# Mutating a nanobody against an Arsenicicoccus phosphohistidine phosphatase

Target phosphatase: MTNPQRTLVLMRHAEAGHGAGGDHDRPLTSQGRSDARAAGRWLAEEVGELDLVLVSSARRTRETWREAADAGAAARDVQASDEVYDAGLDELLAAVSHLPDKARAVLVLGHAPGIPMLAHVLASADGPADVREALDHGFPTATICRFGVERDWLDVGAATIDLLQVTIPRG

Starting nanobody: QVQLVESGGGLVQAGGSLRLSCAASGFTSEILVAYWYRQAPGKEREWVAAILFSSNLKEYADSVKGRFTISRDNAKNTVYLQMNSLKPEDTAVYYCYVYQDRSYWGQGTQVTVSA

Co-folded model of the target and the binder:
């Protein structure tokens, strides 16, 4: 599989610390910022320009994207979403199915458990076995999954898209 | 027919324990993911715990971490939520959610924790 019609990228935010405020305001750690920059270099090299980044409104996810972008990740549109912040699996599935038809390369940047569960649910059996097996070993902070999508967003659901890469960037 | 039946809710004093069960029937293939959600009166539904069936990966909301444990029994096709050290703020209707080919929701079971 060399050139998918669409690309979906799922990412869990980088390492976060404790803040003076509530959970929504937790910042990245110094290590988390370094990992997010490594993620940005990976995105630039392996994905290229994204049409849309759908990022949770939490500070740690927004900071993860900012660091990735500063390191070279590029996007035409970046939308912060309260919906992704506390999303369960069903909300994330709906968000993917309702992605704009014109968006060909999309990153969804969010939290556990939603992002890891979504990645596991979406992955078809047709992808490389070693990539699928890597997903079974955990989903630490900054993990990125790249999917090839050969269908309209509306038709994306369980086991319908090909998991092509899993990486855990570390800076 | 696919059905999810929650049980094990009830009234308990603070510091006590309850074990919720979610019995799944009518499924033709394996469950992929199960969640527990809860909703207190006048509040939005909140996620509590999740389990991925393929790897047994488990995740918890921060408000319950260390006190609640999600588990499963594949032979009985049942998901559990062990709730320890209960607090009045845990009072809610608890919902089982399962994903296989689509989302399925249980009807909910009431948990009430008195001071």
């Amino acid at each position: 599989m060399t050139n998918p019609q669409r690309t979906l990228v799922l990412m869990r935010h980088a390492e976060a610390g404790h803040g003076a405020g509530g959970d929504h305001d937790r910042p990245l750690t110094s290590q988390g910022r370094s990992d997010a920059r490594a993620a940005g270099r990976w995105l630039a090299e392996e994905v290229g320009e994204l049409d849309l980044v759908l990022v949770s409104s939490a500070r740690r996810t927004r900071e993860t994207w900012r660091e990735a972008a500063d390191a070279g990740a590029a996007a035409r549109d970046v939308q912060a979403s309260d919906e992704v912040y506390d999303a369960g699996l069903d909300e994330l599935l709906a968000a993917v199915s309702h992605l704009p038809d014109k968006a060909r390369a999309v990153l969804v940047l969010g939290h556990a458990p939603g992002i890891p569960m979504l990645a596991h649910v979406l992955a078809s059996a047709d992808g490389p076995a070693d990539v699928r097996e890597a997903l079974d070993h955990g989903f630490p902070t900054a993990t990125i999954c790249r999917f090839g999508v050969e269908r309209d967003w509306l038709d994306v659901g369980a086991a319908t898209i090909d998991l092509l890469q899993v990486t855990i960037p570390r800076g | 027919q696919v059905q999810l039946v929650e049980s094990g809710g009830g009234l308990v004093q603070a510091g006590g324990s309850l074990r919720l069960s979610c019995a799944a029937s009518g499924f033709t293939s394996e469950i992929l993911v199960a969640y527990w959600y809860r909703q207190a009166p006048g509040k939005e539904r909140e996620w509590v715990a999740a389990i991925l069936f393929s790897s047994n990966l488990k995740e918890y909301a921060d408000s319950v971490k260390g006190r609640f444990t999600i588990s499963r029994d594949n032979a009985k096709n049942t998901v559990y939520l062990q709730m320890n050290s209960l607090k009045p703020e845990d009072t809610a209707v608890y919902y089982c959610y399962v994903y296989q080919d689509r989302s399925y929701w249980g009807q909910g079971t009431q948990v009430t924790v008195s001071a």

The site is a largely nonpolar patch around the target's Leu89, Pro113, Met117 and Val121, bordered by Asp90, His120 and Asp136. All mutations are in the nanobody, and numbering is sequential along each chain. Every structure and outcome here is computed, not measured.

## p.Val33Tyr and p.Ser103Leu

Val33 in CDR1 rests on target Leu89 and Met117, while Ser103 in CDR3 grazes target Asp90. Do these mutations loosen the binder's hold?

Result: Yes, the predicted hold is reduced.

No reliable pose emerges. Tyrosine may crowd valine's space, and leucine offers an acid no hydrogen bond.

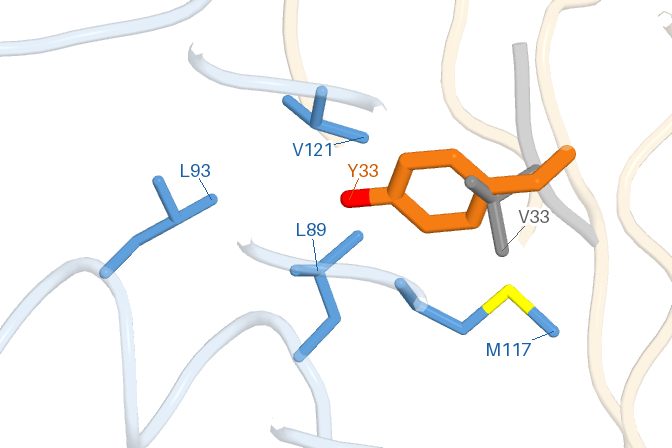
p.Val33Tyr overlaid on the earlier pose near Leu89 and Met117, with the old side chain gray, the new orange and target residues blue. Here and below, any dashes link polar atoms that lie close in one sampled model; the text follows the consensus of the predictions, so the two can differ.

## p.Ala50Phe and p.Ser103Lys

Ala50 in CDR2 touches target Pro113, and Ser103 lies by target Asp90. Would this variant bind better or worse than the starting design?

Result: Worse; predicted binding drops.

The binder's placement is uncertain. Lysine could pair with the acid, but phenylalanine may not fit where a methyl group sat.

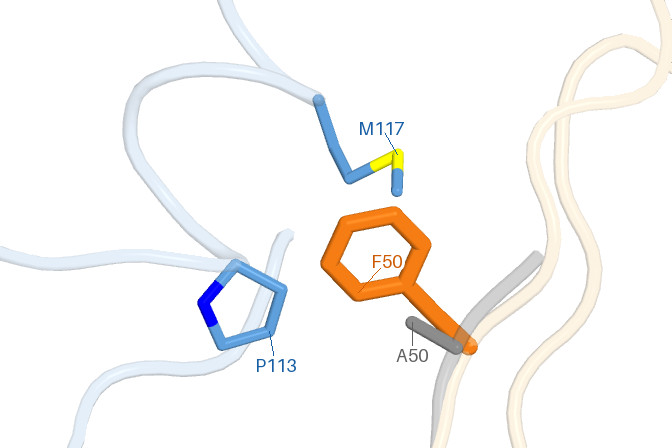
p.Ala50Phe overlaid on the earlier pose beside target Pro113 and Met117.

## p.Leu52Ile and p.Ser103Pro

Leu52 in CDR2 meets target Met117 and His120, while Ser103 hardly reaches target Asp90. Does this pair reduce affinity?

Result: No, it raises predicted affinity, and this becomes the working design.

Ile52 adds target Pro116. Pro103 settles against target Asp90, which also gains a hydrogen bond from binder Tyr97. Either mutation could be improving the fit.

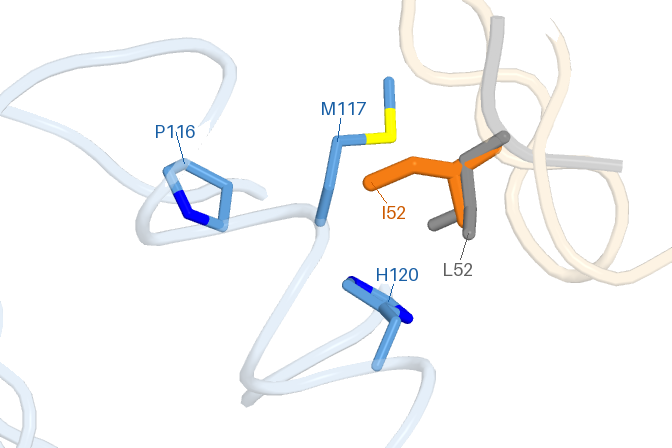
p.Leu52Ile with target Pro116, Met117 and His120.

## p.Ser54Gln and p.Leu57Tyr

In CDR2, Ser54 brushes target His120 and Asp136, and Leu57 touches target Gly138. Will the new pair engage the target more strongly?

Result: Yes, more strongly in the model, so both carry forward.

Gln54 finds no lasting partner, but Tyr57 spans target Pro116, Met117, Gly138 and Phe139. Its broad ring is the likelier contributor.

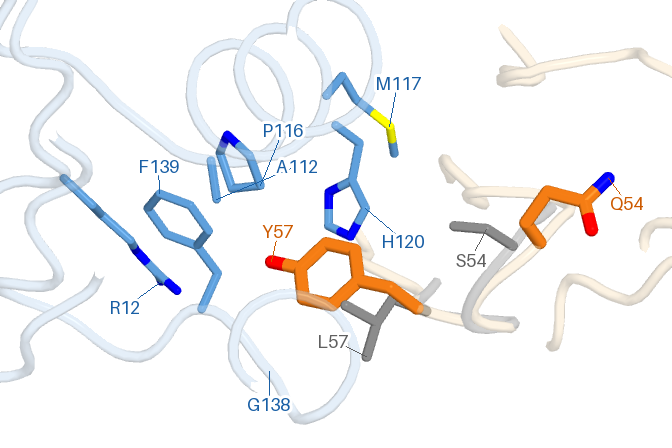
p.Leu57Tyr and p.Ser54Gln, with target Pro116, Met117, Gly138 and Phe139.

## p.Leu32Asp and p.Tyr57Met

Leu32 in CDR1 leans on target Val121, and Tyr57 covers the patch around target Phe139. Do these mutations strengthen or weaken the complex?

Result: They greatly weaken the predicted complex.

There is no dependable pose. A charge beside valine and the loss of the ring are both plausible costs.

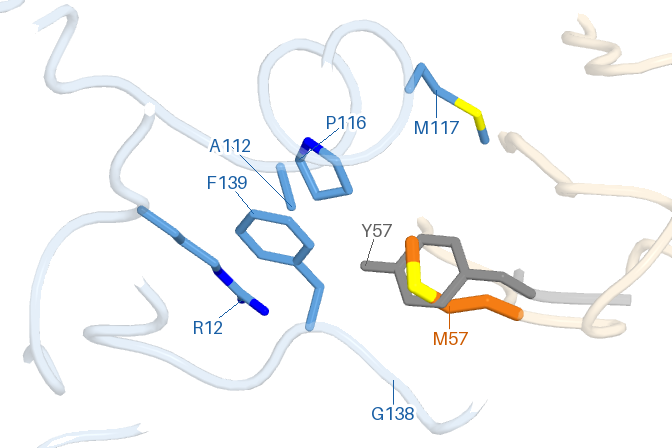
p.Tyr57Met near target Pro116, Met117 and Phe139.

## p.Ile52Ser and p.Tyr99Phe

Ile52 contacts target Met117 and His120, and Tyr99 in CDR3 contacts target Leu89 and Leu93. Does this pair favor or disfavor binding?

Result: It disfavors binding in the model.

Phe99 keeps both leucines and adds target Asp90, whereas Ser52 only skims its partners. Lost nonpolar contact at 52 may outweigh a new hydrogen bond from binder Ser55 to target His120.

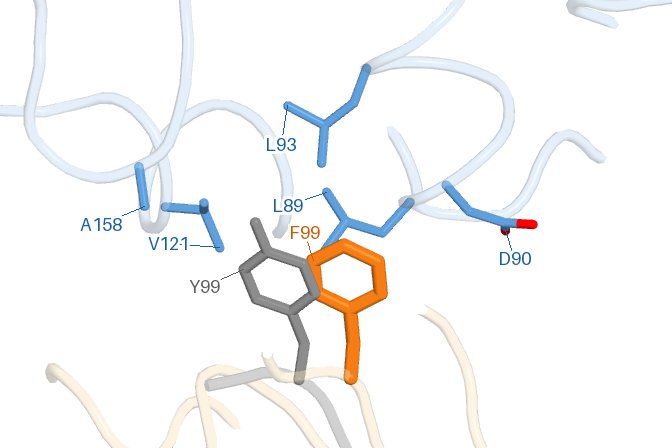
p.Tyr99Phe with target Leu89, Asp90 and Leu93.

## p.Ile52Leu and p.Ser55Asp

Ile52 sits on target Met117 and His120, and nearby Ser55 touches target Asp136. Does the hold suffer?

Result: Yes, the predicted hold is far weaker.

Leu52 adds target Val121. Asp55 bonds to target His120 and Arg132 but lies close to target Asp136, and binder Tyr57 loses target Gly138 and Phe139. Repulsion between the acids may unsettle the loop.

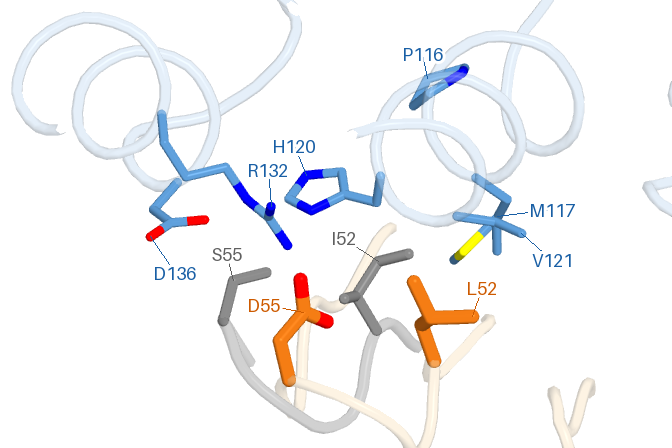
p.Ile52Leu and p.Ser55Asp with target His120, Arg132 and Asp136.

## p.Val33Ile and p.Glu59Ile

Val33 contacts target Leu89 and Met117. Glu59 in CDR2 forms a salt bridge with target Arg12 and touches target Ala112 and Pro113. Is binding better or worse than in the working design?

Result: Much worse, the model predicts.

Ile33 adds target Val121, and Ile59 meets target Pro113, Pro116 and Met117. The extra packing apparently cannot replace the salt bridge.

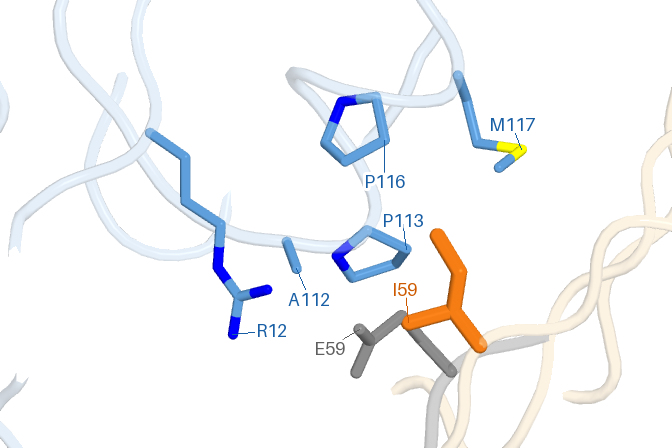
p.Glu59Ile near target Arg12, Pro113 and Pro116.

## p.Glu59Thr and p.Pro103Phe

Glu59 pairs with target Arg12, and Pro103 rests on target Asp90. Is affinity reduced?

Result: Yes, predicted affinity falls sharply.

The model cannot settle on a pose. Threonine lacks the charge for Arg12, and phenylalanine may be too bulky beside Asp90.

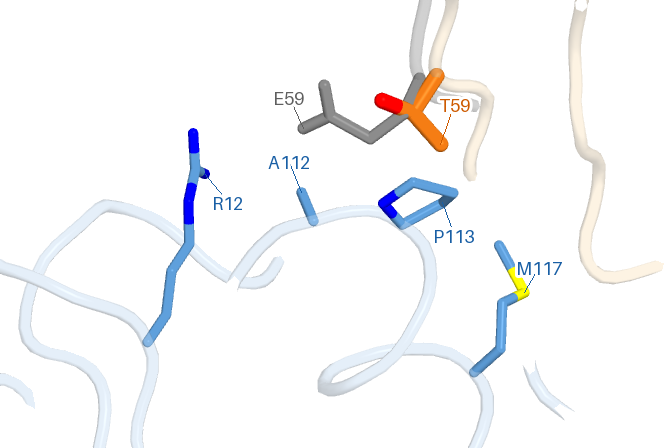
p.Glu59Thr near target Arg12, Ala112 and Pro113.

## p.Ile52Phe and p.Glu59Tyr

Ile52 lies against target Met117 and His120, with Glu59 bridging to target Arg12. Will two aromatic rings engage more strongly?

Result: No, far less strongly in the prediction.

No trustworthy pose is found. Crowding at 52, the missing charge at 59 or both could be responsible.

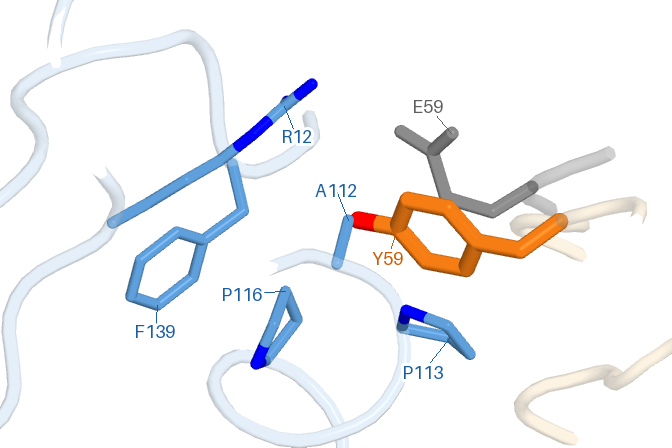
p.Glu59Tyr near target Arg12, Pro113 and Phe139.

## p.Ile52Pro and p.Asn56Ser

Ile52 touches target Met117 and His120, while Asn56 in CDR2 has no consistent partner. Is the complex strengthened or weakened?

Result: The modelled complex is strengthened, giving a new working design.

Pro52 keeps both partners, and Ser56 just reaches target Asp136. These contacts explain little, though proline may stiffen the loop in a useful shape.

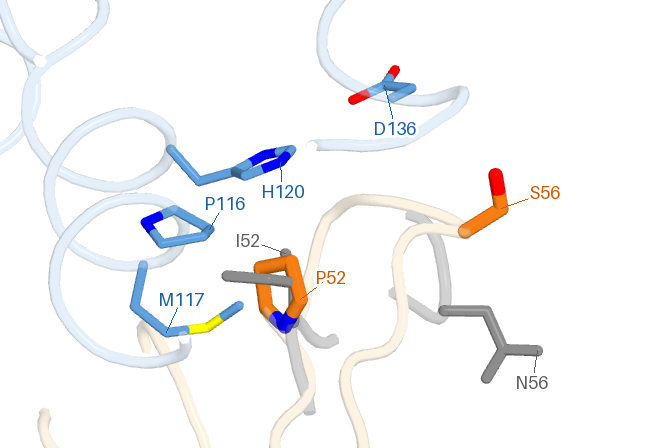
p.Ile52Pro and p.Asn56Ser with target Met117, His120 and Asp136.

## p.Tyr57His and p.Glu59Asp

Tyr57 now covers target Pro116, Met117, His120, Gly138 and Phe139, and Glu59 still pairs with target Arg12. Do these smaller relatives favor binding?

Result: They strongly disfavor predicted binding.

His57 loses Pro116 and Met117. Asp59 keeps the charge but touches only target Pro113, probably being too short to reach Arg12.

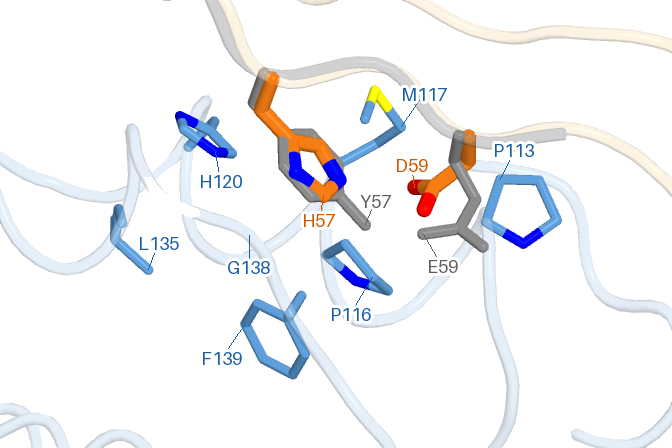
p.Tyr57His and p.Glu59Asp near target Pro113, His120 and Phe139.

## p.Tyr57Gln and p.Glu59Leu

The same two residues cover the target's Phe139 patch and pair with its Arg12. Do these replacements loosen the hold?

Result: Yes, the computed hold is greatly reduced.

The binder shifts. Gln57 retains only target Gly138, and Leu59 meets target Pro113 and Pro116 with no salt bridge. Both losses probably matter.

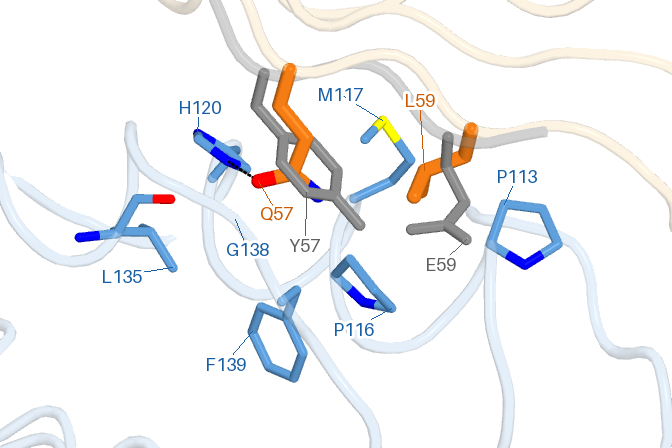
p.Tyr57Gln and p.Glu59Leu near target Pro113, Pro116 and Gly138.

## p.Tyr57Met and p.Tyr99Asn

Tyr57 lies across the target's Phe139 patch, and Tyr99 across its Leu89, Asp90 and Leu93. Would this variant bind better or worse?

Result: Far worse; predicted binding drops steeply.

The pose is unresolved. Removing both rings probably strips away too much nonpolar contact.

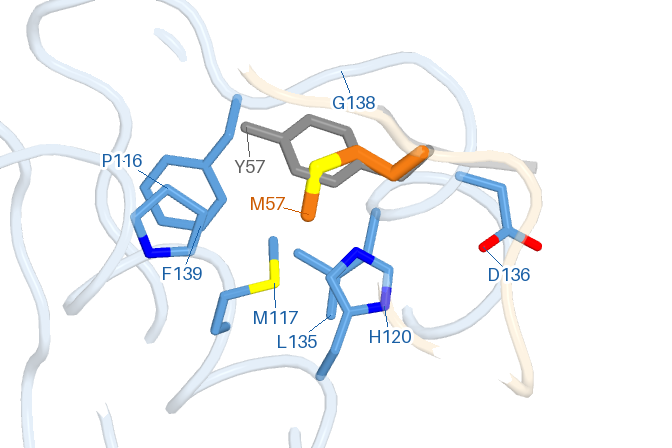
p.Tyr57Met near target Pro116, Met117 and Phe139.

## p.Leu32Tyr and p.Pro103Ser

Leu32 touches target Val121, and Pro103 touches target Asp90. Does this pair lower affinity?

Result: No, predicted affinity rises, and both mutations are kept.

Tyr32 reaches target Ala158 and Ala159, while the restored Ser103 hydrogen-bonds to target Asp90. Either contact could account for the gain.

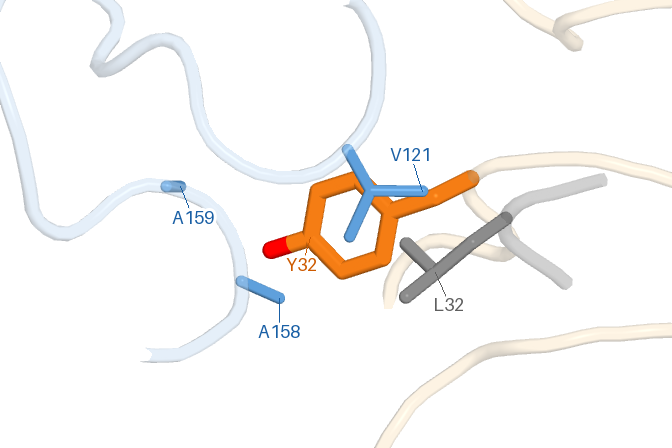
p.Leu32Tyr with target Val121, Ala158 and Ala159.

## What this target wants from a binder

The best design carries p.Leu32Tyr, p.Ile52Pro (originally leucine), p.Ser54Gln, p.Asn56Ser and p.Leu57Tyr. It has a confidently modelled interface and is predicted to bind far better than the start.

Final nanobody: QVQLVESGGGLVQAGGSLRLSCAASGFTSEIYVAYWYRQAPGKEREWVAAIPFQSSYKEYADSVKGRFTISRDNAKNTVYLQMNSLKPEDTAVYYCYVYQDRSYWGQGTQVTVSA

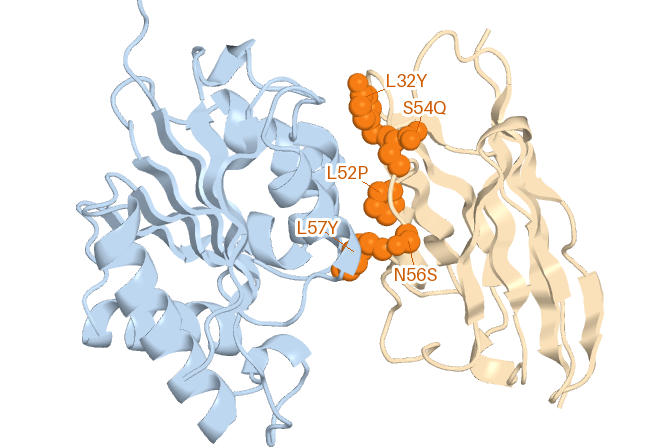
The final complex, with the target pale blue, the binder pale orange and side chains that differ from the start as orange spheres.

Mutations came in pairs, so individual roles are inferred. The predictions favor tyrosine at binder position 57, spread over target Pro116, Met117 and Phe139, and glutamate at 59, long enough to reach target Arg12. Every design replacing either fares far worse.

Around target Met117, they favor compact nonpolar residues: Val33, Ala50 and Pro52. Binder Tyr35, Tyr97 and Tyr99 cover target Leu89, Trp47 meets target Pro113, and Tyr32 extends to target Ala158 and Ala159. At the edges, serines at 55 and 103 hydrogen-bond to target Asp136 and Asp90.

The predictions argue against aromatic bulk at binder positions 33, 50 and 52, large side chains at 103, small polar ones at 52 and 99, and acids at 32 or 55.